# Side-chain edits in a nanobody modelled against ribonuclease P protein

Target, the protein component of Acidaminococcus ribonuclease P: MPRKNTYTQAHRVKAHEDFQKIHDKGQSVVDGYGVFYFLPSPHDHSQLGTAVGKKLGNAVLRNKIKRRMRETFRQHQYRLKKPVSIVWVARRRLAHAPFAMYETVFLRLAKKAGLL

Starting binder, a nanobody (VHH) of 119 residues: QVQLVESGGGLVQAGGTLKLSCAASGSTSSILNMAWYRQAPGKQRELVASILPEGVTNYADSVKGRFTISKDNAENTLYLRMNSLKPEDTAVYYCKAGTPRGSGSIYYWGQGTQVTVSS

In silico complex, binder last:
């Protein structure tokens, strides 16, 4: 299997400045479940930064949401037609959604963004 | 069609506190995110703090722990409370709002408000 489904430290938006650049200067798409902010990736692979606000729940719940977002990205990043850096902001409806919904949201936002 | 008007700037001594306001009007329901930027003379405009959907906040390292961004959604007003001000915080502070448009974004800027911190 090619490593296009891999999510490692290299696939994370790590630097504070890079995270802010994406959501501040990037393009955005939104639906009832979340927001993608995105820019072309400076690498040969896509990257994900997860953002889950404290008002959505305690640290346990927020970390669960982030893990699900990262797993969804890991499984579906190969569908992206070009390397892209994405900040995925969870909205409240995603916090209450089953894991299967994360795939639907990721692909719907990616399609709205012209990334598929 | 979003208008942003900053206020609350002024002259303050080092160690002091200011609270900046940014009143948003127009199509405010379309705003996804807001931010404060600042520009000192001869410097590039830099991000100070941002607020994203569901209250996700981010801060520049130079202001972390001293500045607090918040938003009053009922009044469509963005705030920046600045504590422990330093001379290097002297700049024009700008409000920015981002709105989605198709697969992209439209950004709106205010006129700016001057903050001067004397030693």
């Amino acid at each position: 299997m090619p490593r296009k489904n891999t999510y490692t430290q290299a696939h994370r938006v790590k630097a504070h400045e890079d995270f802010q650049k994406i959501h501040d200067k990037g393009q955005s798409v939104v639906d009832g479940y979340g927001v993608f902010y995105f820019l072309p990736s400076p690498h040969d692979h896509s990257q994900l930064g997860t953002a889950v606000g404290k008002k959505l729940g305690n640290a346990v719940l927020r970390n669960k949401i982030k893990r699900r977002m990262r797993e969804t990205f890991r499984q579906h990043q190969y569908r992206l037609k070009k390397p892209v850096s994405i900040v995925w902001v969870a909205r409240r409806r995603l916090a209450h959604a089953p894991f299967a919904m994360y795939e639907t949201v990721f692909l719907r936002l990616a399609k709205k963004a012209g990334l598929l | 069609q979003v208008q942003l008007v900053e206020s609350g700037g002024g002259l303050v001594q080092a160690g002091g506190t200011l609270k900046l306001s940014c009143a948003a009007s127009g199509s405010t329901s379309s705003i996804l995110n807001m931010a404060w930027y600042r520009q000192a003379p001869g410097k590039q405009r830099e991000l100070v703090a941002s607020i994203l959907p569901e209250g996700v906040t981010n801060y520049a390292d130079s202001v972390k722990g001293r500045f607090t961004i918040s938003k009053d959604n009922a009044e469509n007003t963005l705030y920046l409370r600045m504590n422990s001000l330093k001379p290097e915080d002297t700049a024009v502070y700008y409000c920015k709002a981002g709105t989605p448009r198709g697969s992209g974004s439209i950004y709106y800027w205010g006129q700016g408000t001057q903050v001067t911190v004397s030693s």

The site spans a target helix bearing His16, Phe19, His23 and Asp24, the adjoining Lys25–Val30 segment, and a sheet surface that includes Val35, Tyr37, Ala51 and Val89, bordered by Arg91 and Arg92. Numbering is sequential along each chain and follows no antibody scheme. All structures and binding effects described here are computed predictions, and none is a laboratory measurement.

Every edit is in the binder. Each candidate is built from and compared with the template, meaning the best design so far.

## 1. p.Gly104Leu and p.Ser105Ala

In CDR3, Gly104 grazes target Gln27 and Ser28, while Ser105 hydrogen-bonds to the side chain and backbone of target Ser28. The edits yield a binder predicted to grip the target less firmly, and the template stays.

Leu104 only brushes target Gln27, and Ala105 has no hydroxyl for hydrogen bonding. Giving up polar contacts without gaining packing may explain the decline, although neither edit is tested alone.

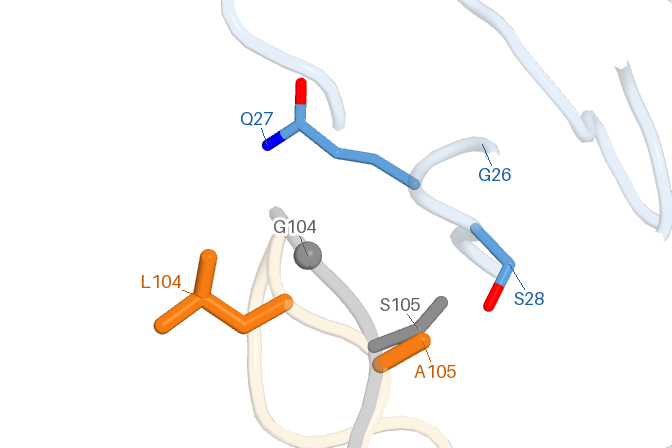
Edits p.Ser105Ala and p.Gly104Leu beside target Gly26, Gln27 and Ser28, with old side chains gray, new ones orange and target residues blue. These views use one predicted model apiece and draw its polar contacts as dashes; the discussion ignores those that don't recur across predictions.

## 2. p.Ser50His and p.Gly104Tyr

Ser50 in CDR2 lightly touches target His23, and Gly104 skims target Gln27 and Ser28. Relative to the template, these edits lower predicted affinity and are dropped.

His50 packs against target His23 and Tyr104 against target Gln27. However, binder Asn33 leaves target Tyr37, and binder Tyr107 loses its bond to the target Asp24 backbone. The added rings may displace neighbouring contacts.

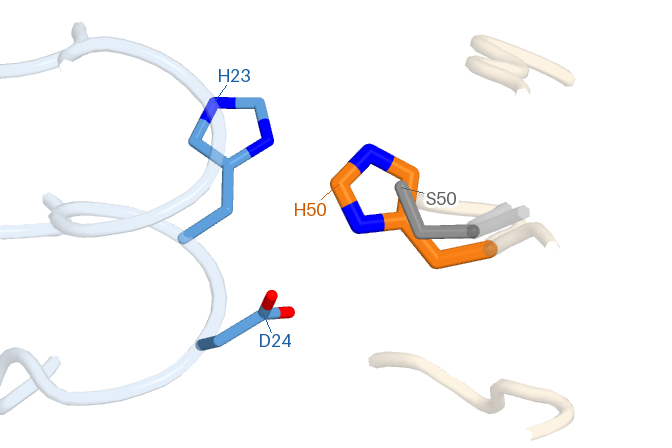
Edit p.Ser50His with target His23 and Asp24.

## 3. p.Ser103Gly and p.Tyr107Leu

Ser103 bonds through its backbone to target Gln27 and rests on target Ala113. Tyr107 lies against target Asp24 and bonds to the backbone there and at Gly26. The pair is predicted to preserve affinity, leaving the template unchanged.

Gly103 keeps the backbone bond, which needs no side chain, while Leu107 hardly reaches target Asp24. The tyrosine's contacts apparently contribute little net benefit.

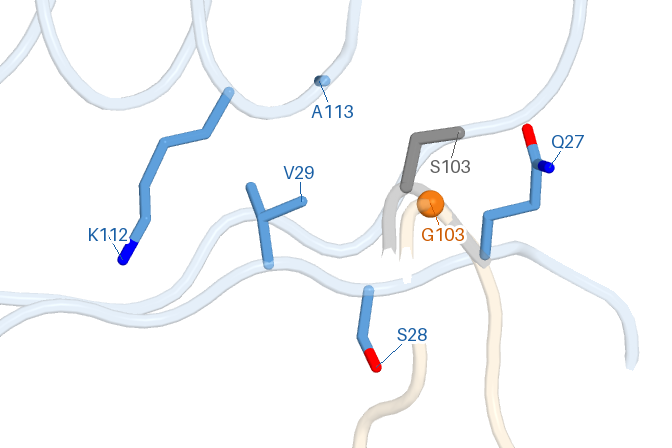
Edit p.Ser103Gly with target Gln27, Ser28, Val29 and Ala113.

## 4. p.Leu52Arg, p.Val56Leu, p.Pro100Ala and p.Tyr107Val

Leu52 packs against target His23 and Tyr37, and Val56 against target Ala51. Pro100 grazes target Ser28 and Val30, and Tyr107 engages target Asp24 and Gly26. With these edits, the binder is expected to bind far more loosely, so the template stands.

The complex cannot be modelled reliably, so new contacts are unknown. Burying a charge at position 52 among the target's rings is a plausible cause, but the other edits may contribute.

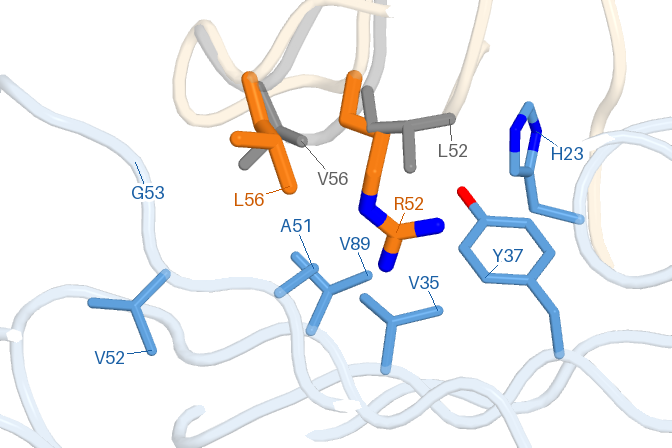
Edits p.Leu52Arg and p.Val56Leu laid onto the template's pose, near target His23, Tyr37, Ala51 and Val89.

## 5. p.Pro100Phe and p.Gly102Ser

Pro100 makes glancing contact with target Ser28 and Val30, as does Gly102 with target Ser28 and Val29. The resulting binder is predicted to grip about as firmly as the template, which is kept.

Phe100 covers target Ser28, Val29 and Val30, whereas Ser102 finds no stable partner. Binder Ser103 loses target Gln27 and Ala113, so the gain at one point in the loop may be cancelled at another.

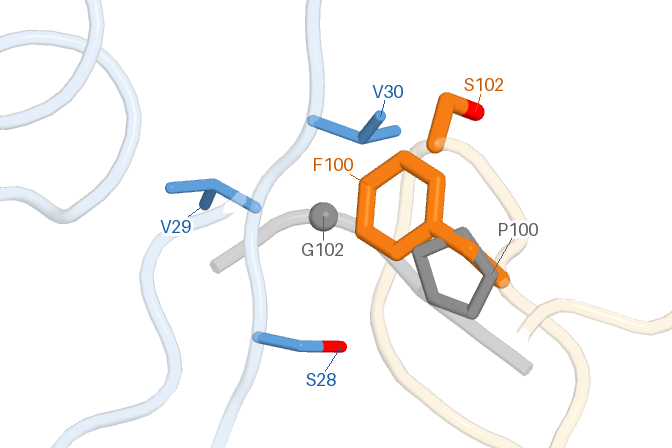
Edits p.Pro100Phe and p.Gly102Ser with target Ser28, Val29 and Val30.

## 6. p.Ser103Thr and p.Tyr107Arg

Ser103 contacts target Gln27 and Ala113, and Tyr107 contacts target Asp24 and Gly26. Against the template baseline, the edits greatly raise predicted affinity, and this candidate becomes the template.

Arg107 packs along target Lys25 and bonds to the target Gly26 backbone, while Thr103 makes no lasting contact. Binder Leu47, Ser50 and Lys96 all gain contacts with target His23, although Lys96 gives up its salt bridge to target Asp24. Arginine suits the exposed carbonyls at a helix end, and the binder may settle better around target His23, but the edits' shares cannot be separated.

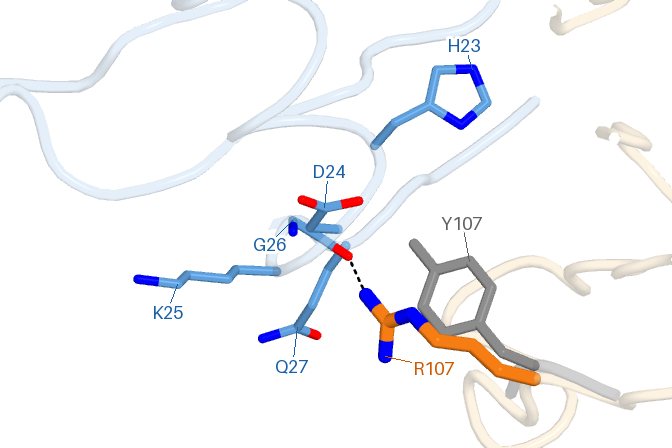
Edit p.Tyr107Arg with target His23, Asp24, Lys25 and Gly26.

## 7. p.Leu32Glu and p.Tyr59Asn

Leu32 in CDR1 sits against target Val30, Val35 and Tyr37, while Tyr59 just reaches target His16. These edits are predicted to reduce affinity sharply and are discarded.

Glu32 bonds to target Ser28 and stays on target Tyr37 but abandons both valines. Asn59 has no persistent contact. The likelier cause is a carboxylate replacing the leucine that covers a nonpolar patch.

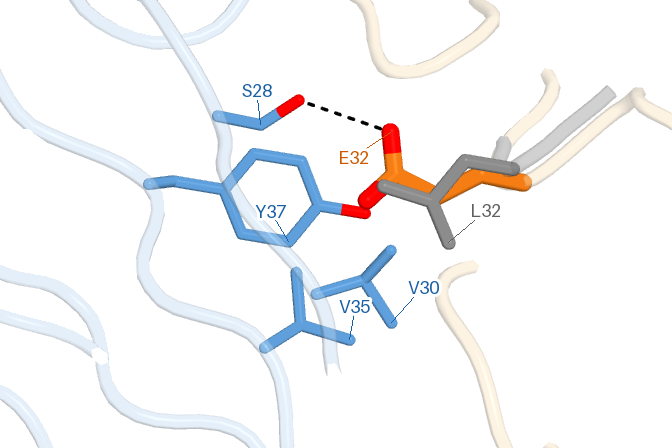
Edit p.Leu32Glu with target Ser28, Val30, Val35 and Tyr37.

## 8. p.Asn33Asp, p.Leu52Phe, p.Glu54Phe and p.Pro100Ala

Asn33 hydrogen-bonds to target Tyr37, and Leu52 packs among target Phe19, His23 and Tyr37. Glu54 lies on target Leu56 and Arg91 and bonds to the Arg92 backbone. Pro100 rests on target Val30. Once edited, the binder is modelled as binding much more loosely, and the template remains.

Asp33 adds a bond to target His23, but Phe52 misses target Phe19 and Ala100 leaves target Val30. Phe54 retains packing without the hydrogen bond. Removing an acid from beside the target's arginines may be costly, though no edit is isolated.

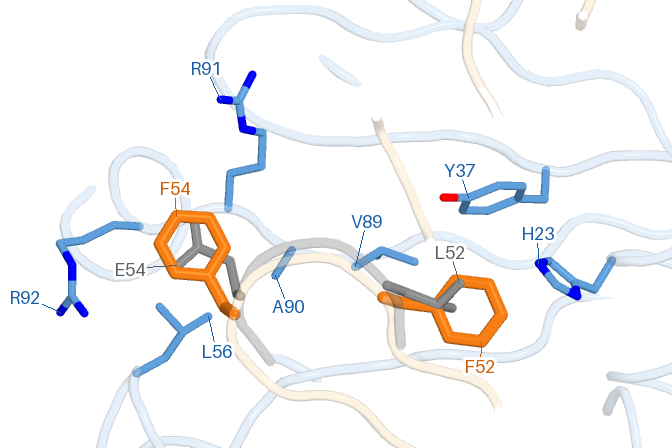
Edits p.Glu54Phe and p.Leu52Phe with target His23, Tyr37, Leu56, Arg91 and Arg92.

## 9. p.Leu52Phe and p.Lys96Thr

Leu52 contacts target Phe19, His23 and Tyr37, and Lys96 bonds to the target His23 backbone. The edits yield a binder with a far weaker predicted grip and are not retained.

Phe52 keeps the leucine's partners, but Thr96 makes no steady contact, and binder Pro100 and Arg101 lose their hold on target Ser28–Val30. Threonine is probably too short to reach the helix and anchor CDR3.

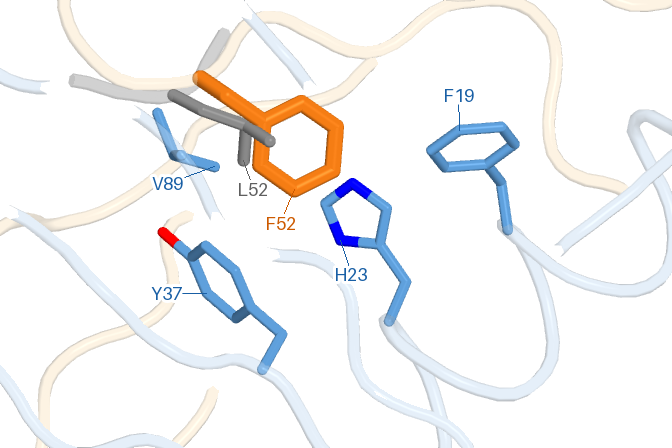
Edit p.Leu52Phe with target Phe19, His23, Tyr37 and Val89.

## 10. p.Leu52Phe and p.Arg101Asp

Leu52 again starts among target Phe19, His23 and Tyr37. Arg101 bonds to target Gln27 and the Ala113 backbone, packs on Val29, and pairs backbones with Ser28. With the template as baseline, the edits lower predicted affinity and are set aside.

Phe52 preserves its packing, while Asp101 retains only the backbone pairing. Binder Leu47 and Ser50 also lose contacts with target His23. Aspartate lacks arginine's reach and hydrogen-bond donors, which may account for the loss.

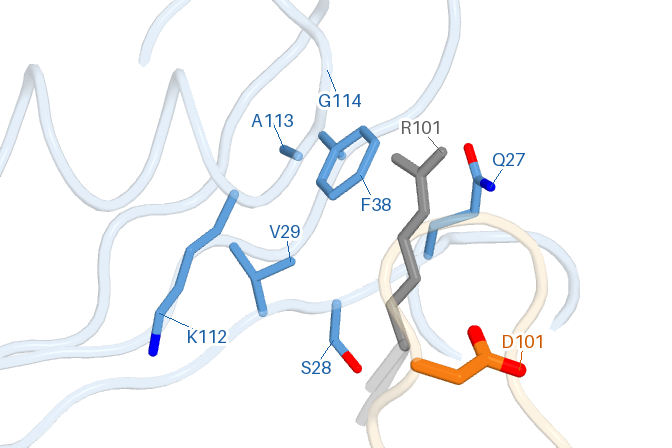
Edit p.Arg101Asp with target Gln27, Ser28, Val29 and Ala113.

## 11. p.Asn33Asp, p.Leu52Phe, p.Pro53Ile and p.Val56Phe

Asn33 bonds to target Tyr37, and Leu52 touches target Phe19, His23 and Tyr37. Pro53 rests on target Val35, and Val56 on target Ala51. Together the edits are predicted to enhance affinity, and all enter the template.

Asp33 keeps the bond and adds packing on target His23. Phe52 extends to target Val89, Ile53 meets target Arg91, and Phe56 spans target Phe19, Ala51 and Val52. Fuller coverage of this nonpolar surface seems to outweigh contacts lost by binder Arg101. The edits at 33 and 52 also occur in candidate 8, so their value probably depends on the accompanying residues.

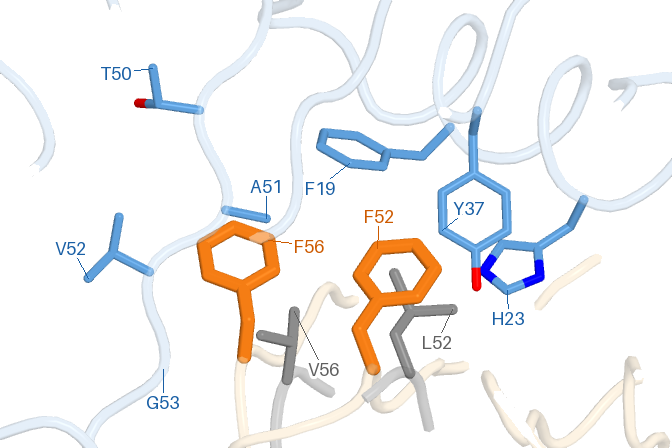
Edits p.Leu52Phe and p.Val56Phe with target Phe19, His23, Tyr37, Ala51 and Val52.

## 12. p.Asp33Val and p.Ile53Gln

Asp33 packs against target His23 and Tyr37 and bonds to the latter, while Ile53 leans on target Arg91. This variant is expected to bind far more loosely, so the template is unchanged.

Val33 keeps the packing but cannot form the bond to target Tyr37. Gln53 replaces packing on target Arg91 with a hydrogen bond, and binder Glu54 loses its bond to the target Arg92 backbone. The pattern suggests a preference for polarity at 33, nonpolar bulk at 53, or both.

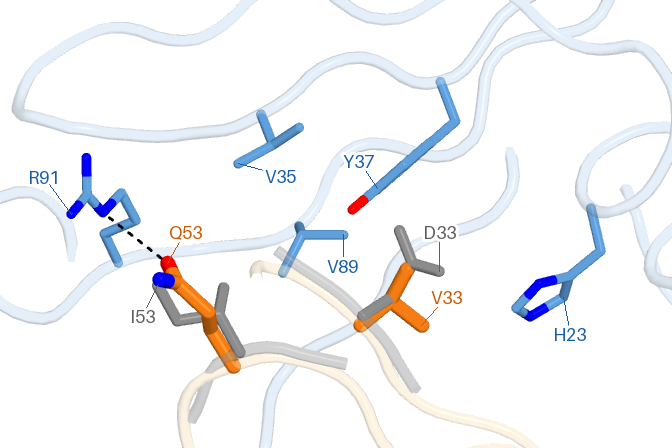
Edits p.Asp33Val and p.Ile53Gln with target His23, Val35, Tyr37 and Arg91.

## 13. p.Asn58His and p.Gly104Gln

Asn58 bonds to target His16 and packs against target Phe19, and Gly104 skims target Gln27 and Ser28. The edits yield a binder predicted to grip more firmly, which becomes the template.

His58 keeps both interactions and also packs against target His16. Gln104 remains peripheral, and binder Ser105 loses its bond to target Ser28. The imidazole, offering both a ring face and hydrogen bonding, is the likelier source of the gain.

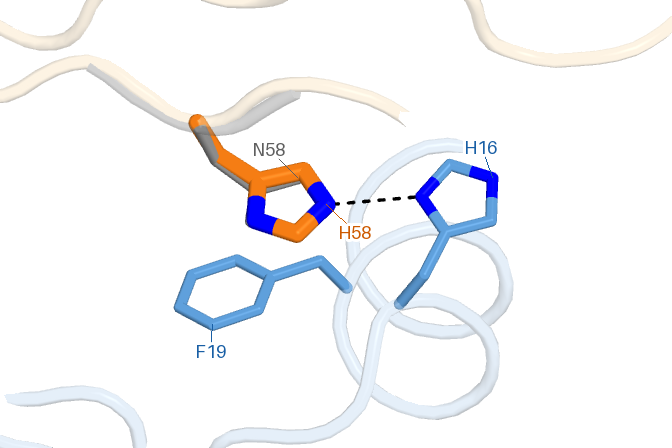
Edit p.Asn58His with target His16 and Phe19.

## 14. p.Phe56Gly and p.Thr103Gly

Phe56 covers target Phe19, Ala51 and Val52. Thr103 now bonds to target Gln27, pairs backbones with Ser28, and packs against Val29 and Ala113. The edits lower predicted affinity far below that of the template, which is kept.

Gly56 merely grazes target Gly53, and Gly103 holds only a backbone bond to target Gln27. Binder Glu54 also loses its bonds to target Lys55 and Arg92, including a salt bridge. Glycine at 103 is tolerated in candidate 3, so the missing ring may matter more, although the surroundings have since changed.

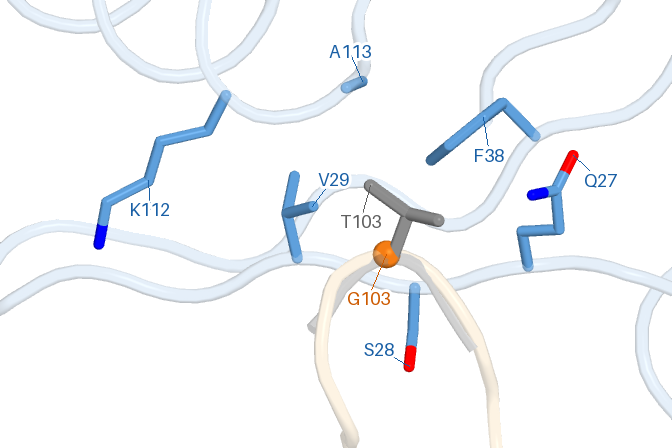
Edit p.Thr103Gly with target Gln27, Ser28, Val29 and Ala113.

## 15. p.Leu32Ser, p.Ile53Leu, p.Lys96Arg and p.Arg107Lys

Leu32 covers target Val30 and Val35, and Ile53 touches target Val35 and Arg91. Lys96 bonds to target His23, and Arg107 to the target backbone at Ile22, His23, Asp24 and Gly26. The combination is predicted to reduce affinity and is not carried forward.

Ser32 bonds to target Tyr37 but leaves the valines, and Leu53 keeps only target Arg91. Arg96 preserves the lysine's bonds, while Lys107 bonds only to the target Asp24 backbone. As in candidate 7, uncovering the valines may be responsible.

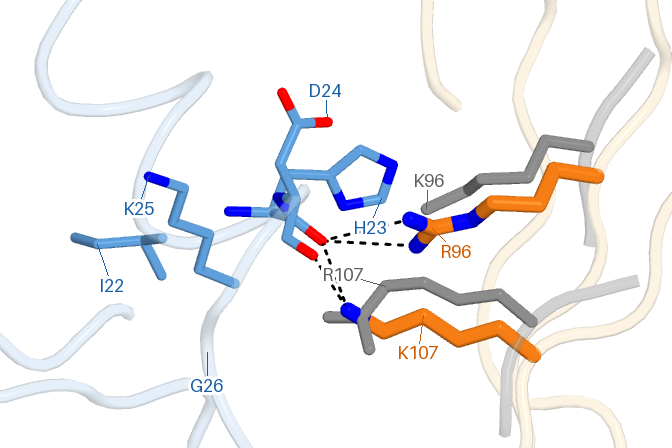
Edits p.Arg107Lys and p.Lys96Arg with target Ile22, His23, Asp24, Lys25 and Gly26.

## 16. p.Leu32Asp, p.Phe52Asp, p.Gly102Asp and p.Ser105Asn

Leu32 packs against target Val30 and Val35, and Phe52 against target Phe19, His23, Tyr37 and Val89. Gly102 and Ser105 lightly touch the target around Ser28. With these edits in place, the binder is predicted to bind far more loosely, and the template stands.

No dependable binding arrangement emerges. Aspartates at 32 and 52 would have to shed water against largely nonpolar surfaces, a likely penalty that echoes candidates 4 and 7.

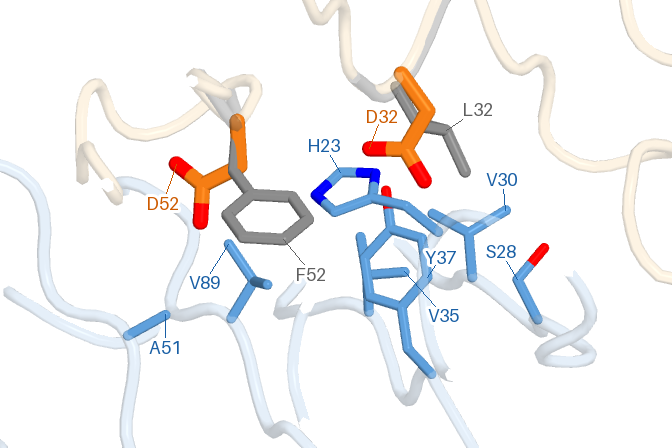
Edits p.Phe52Asp and p.Leu32Asp laid onto the template's pose, near target His23, Val30, Val35, Tyr37 and Val89.

## 17. p.Ile53Leu and p.Arg107Lys

Ile53 contacts target Val35 and Arg91, while Arg107 bonds along the target backbone between Ile22 and Gly26. The edits yield a binder with about the same predicted grip, and the template is retained.

Leu53 keeps target Arg91, and Lys107 only brushes the helix end. The lost hydrogen bonds cost surprisingly little, which the contacts do not explain. This result points to p.Leu32Ser or p.Lys96Arg as the liability in candidate 15.

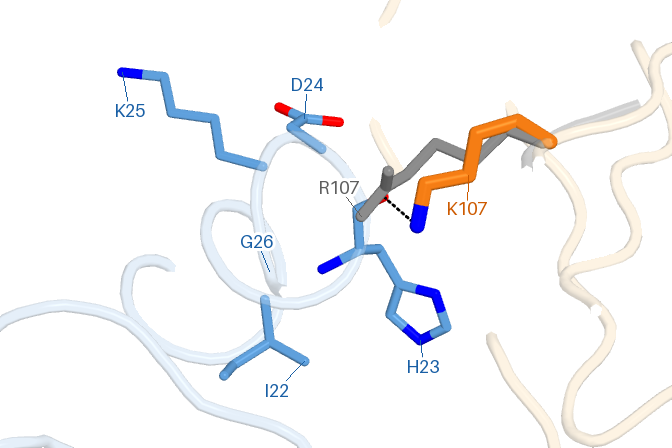
Edit p.Arg107Lys with target Ile22, His23, Asp24, Lys25 and Gly26.

## The final design and what the target favors

The best design is candidate 13, which carries p.Asn33Asp, p.Leu52Phe, p.Pro53Ile, p.Val56Phe, p.Asn58His, p.Ser103Thr, p.Gly104Gln and p.Tyr107Arg. Its interface is modelled with confidence, and its predicted binding is far stronger than that of the starting nanobody.

Final sequence: QVQLVESGGGLVQAGGTLKLSCAASGSTSSILDMAWYRQAPGKQRELVASIFIEGFTHYADSVKGRFTISKDNAENTLYLRMNSLKPEDTAVYYCKAGTPRGTQSIRYWGQGTQVTVSS

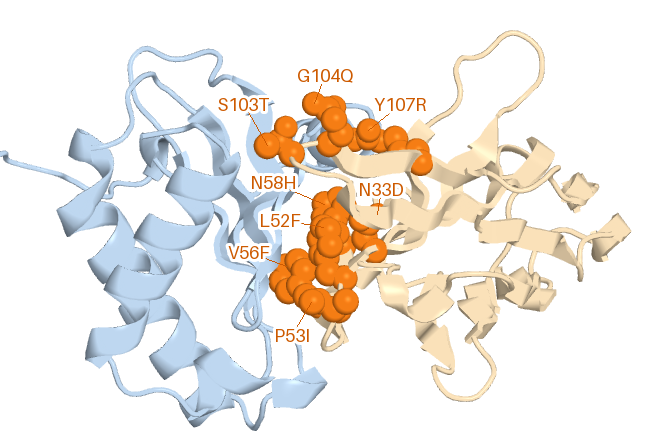
The whole final complex, with the target pale blue, the binder pale orange and side chains that differ from the start as orange spheres.

The predictions favor broad nonpolar coverage of the target's sheet and neighbouring helix. Binder Leu32 covers target Val30 and Val35, aromatic rings at 52 and 56 flank target Phe19, and isoleucine or leucine at 53 lies against target Arg91. Binder Leu47 and His58 add packing around target His16.

Around this core, they favor a hydrogen-bonding side chain at 33 for target Tyr37, an acid at 54 beside target Arg92, and Ser50 and a long basic residue at 96 for target His23. In CDR3, Thr103 fits along target Gln27–Val29, and position 107 accepts arginine or lysine at the helix end.

The predictions disfavor charged or small polar residues at 32, charges at 52, and shortened side chains at 56 or 96. Extra contacts from bulky residues at 50, 100 or 104 bring no modelled gain where neighbouring contacts are lost. Because the edits are made in groups, these preferences for individual positions remain inferences.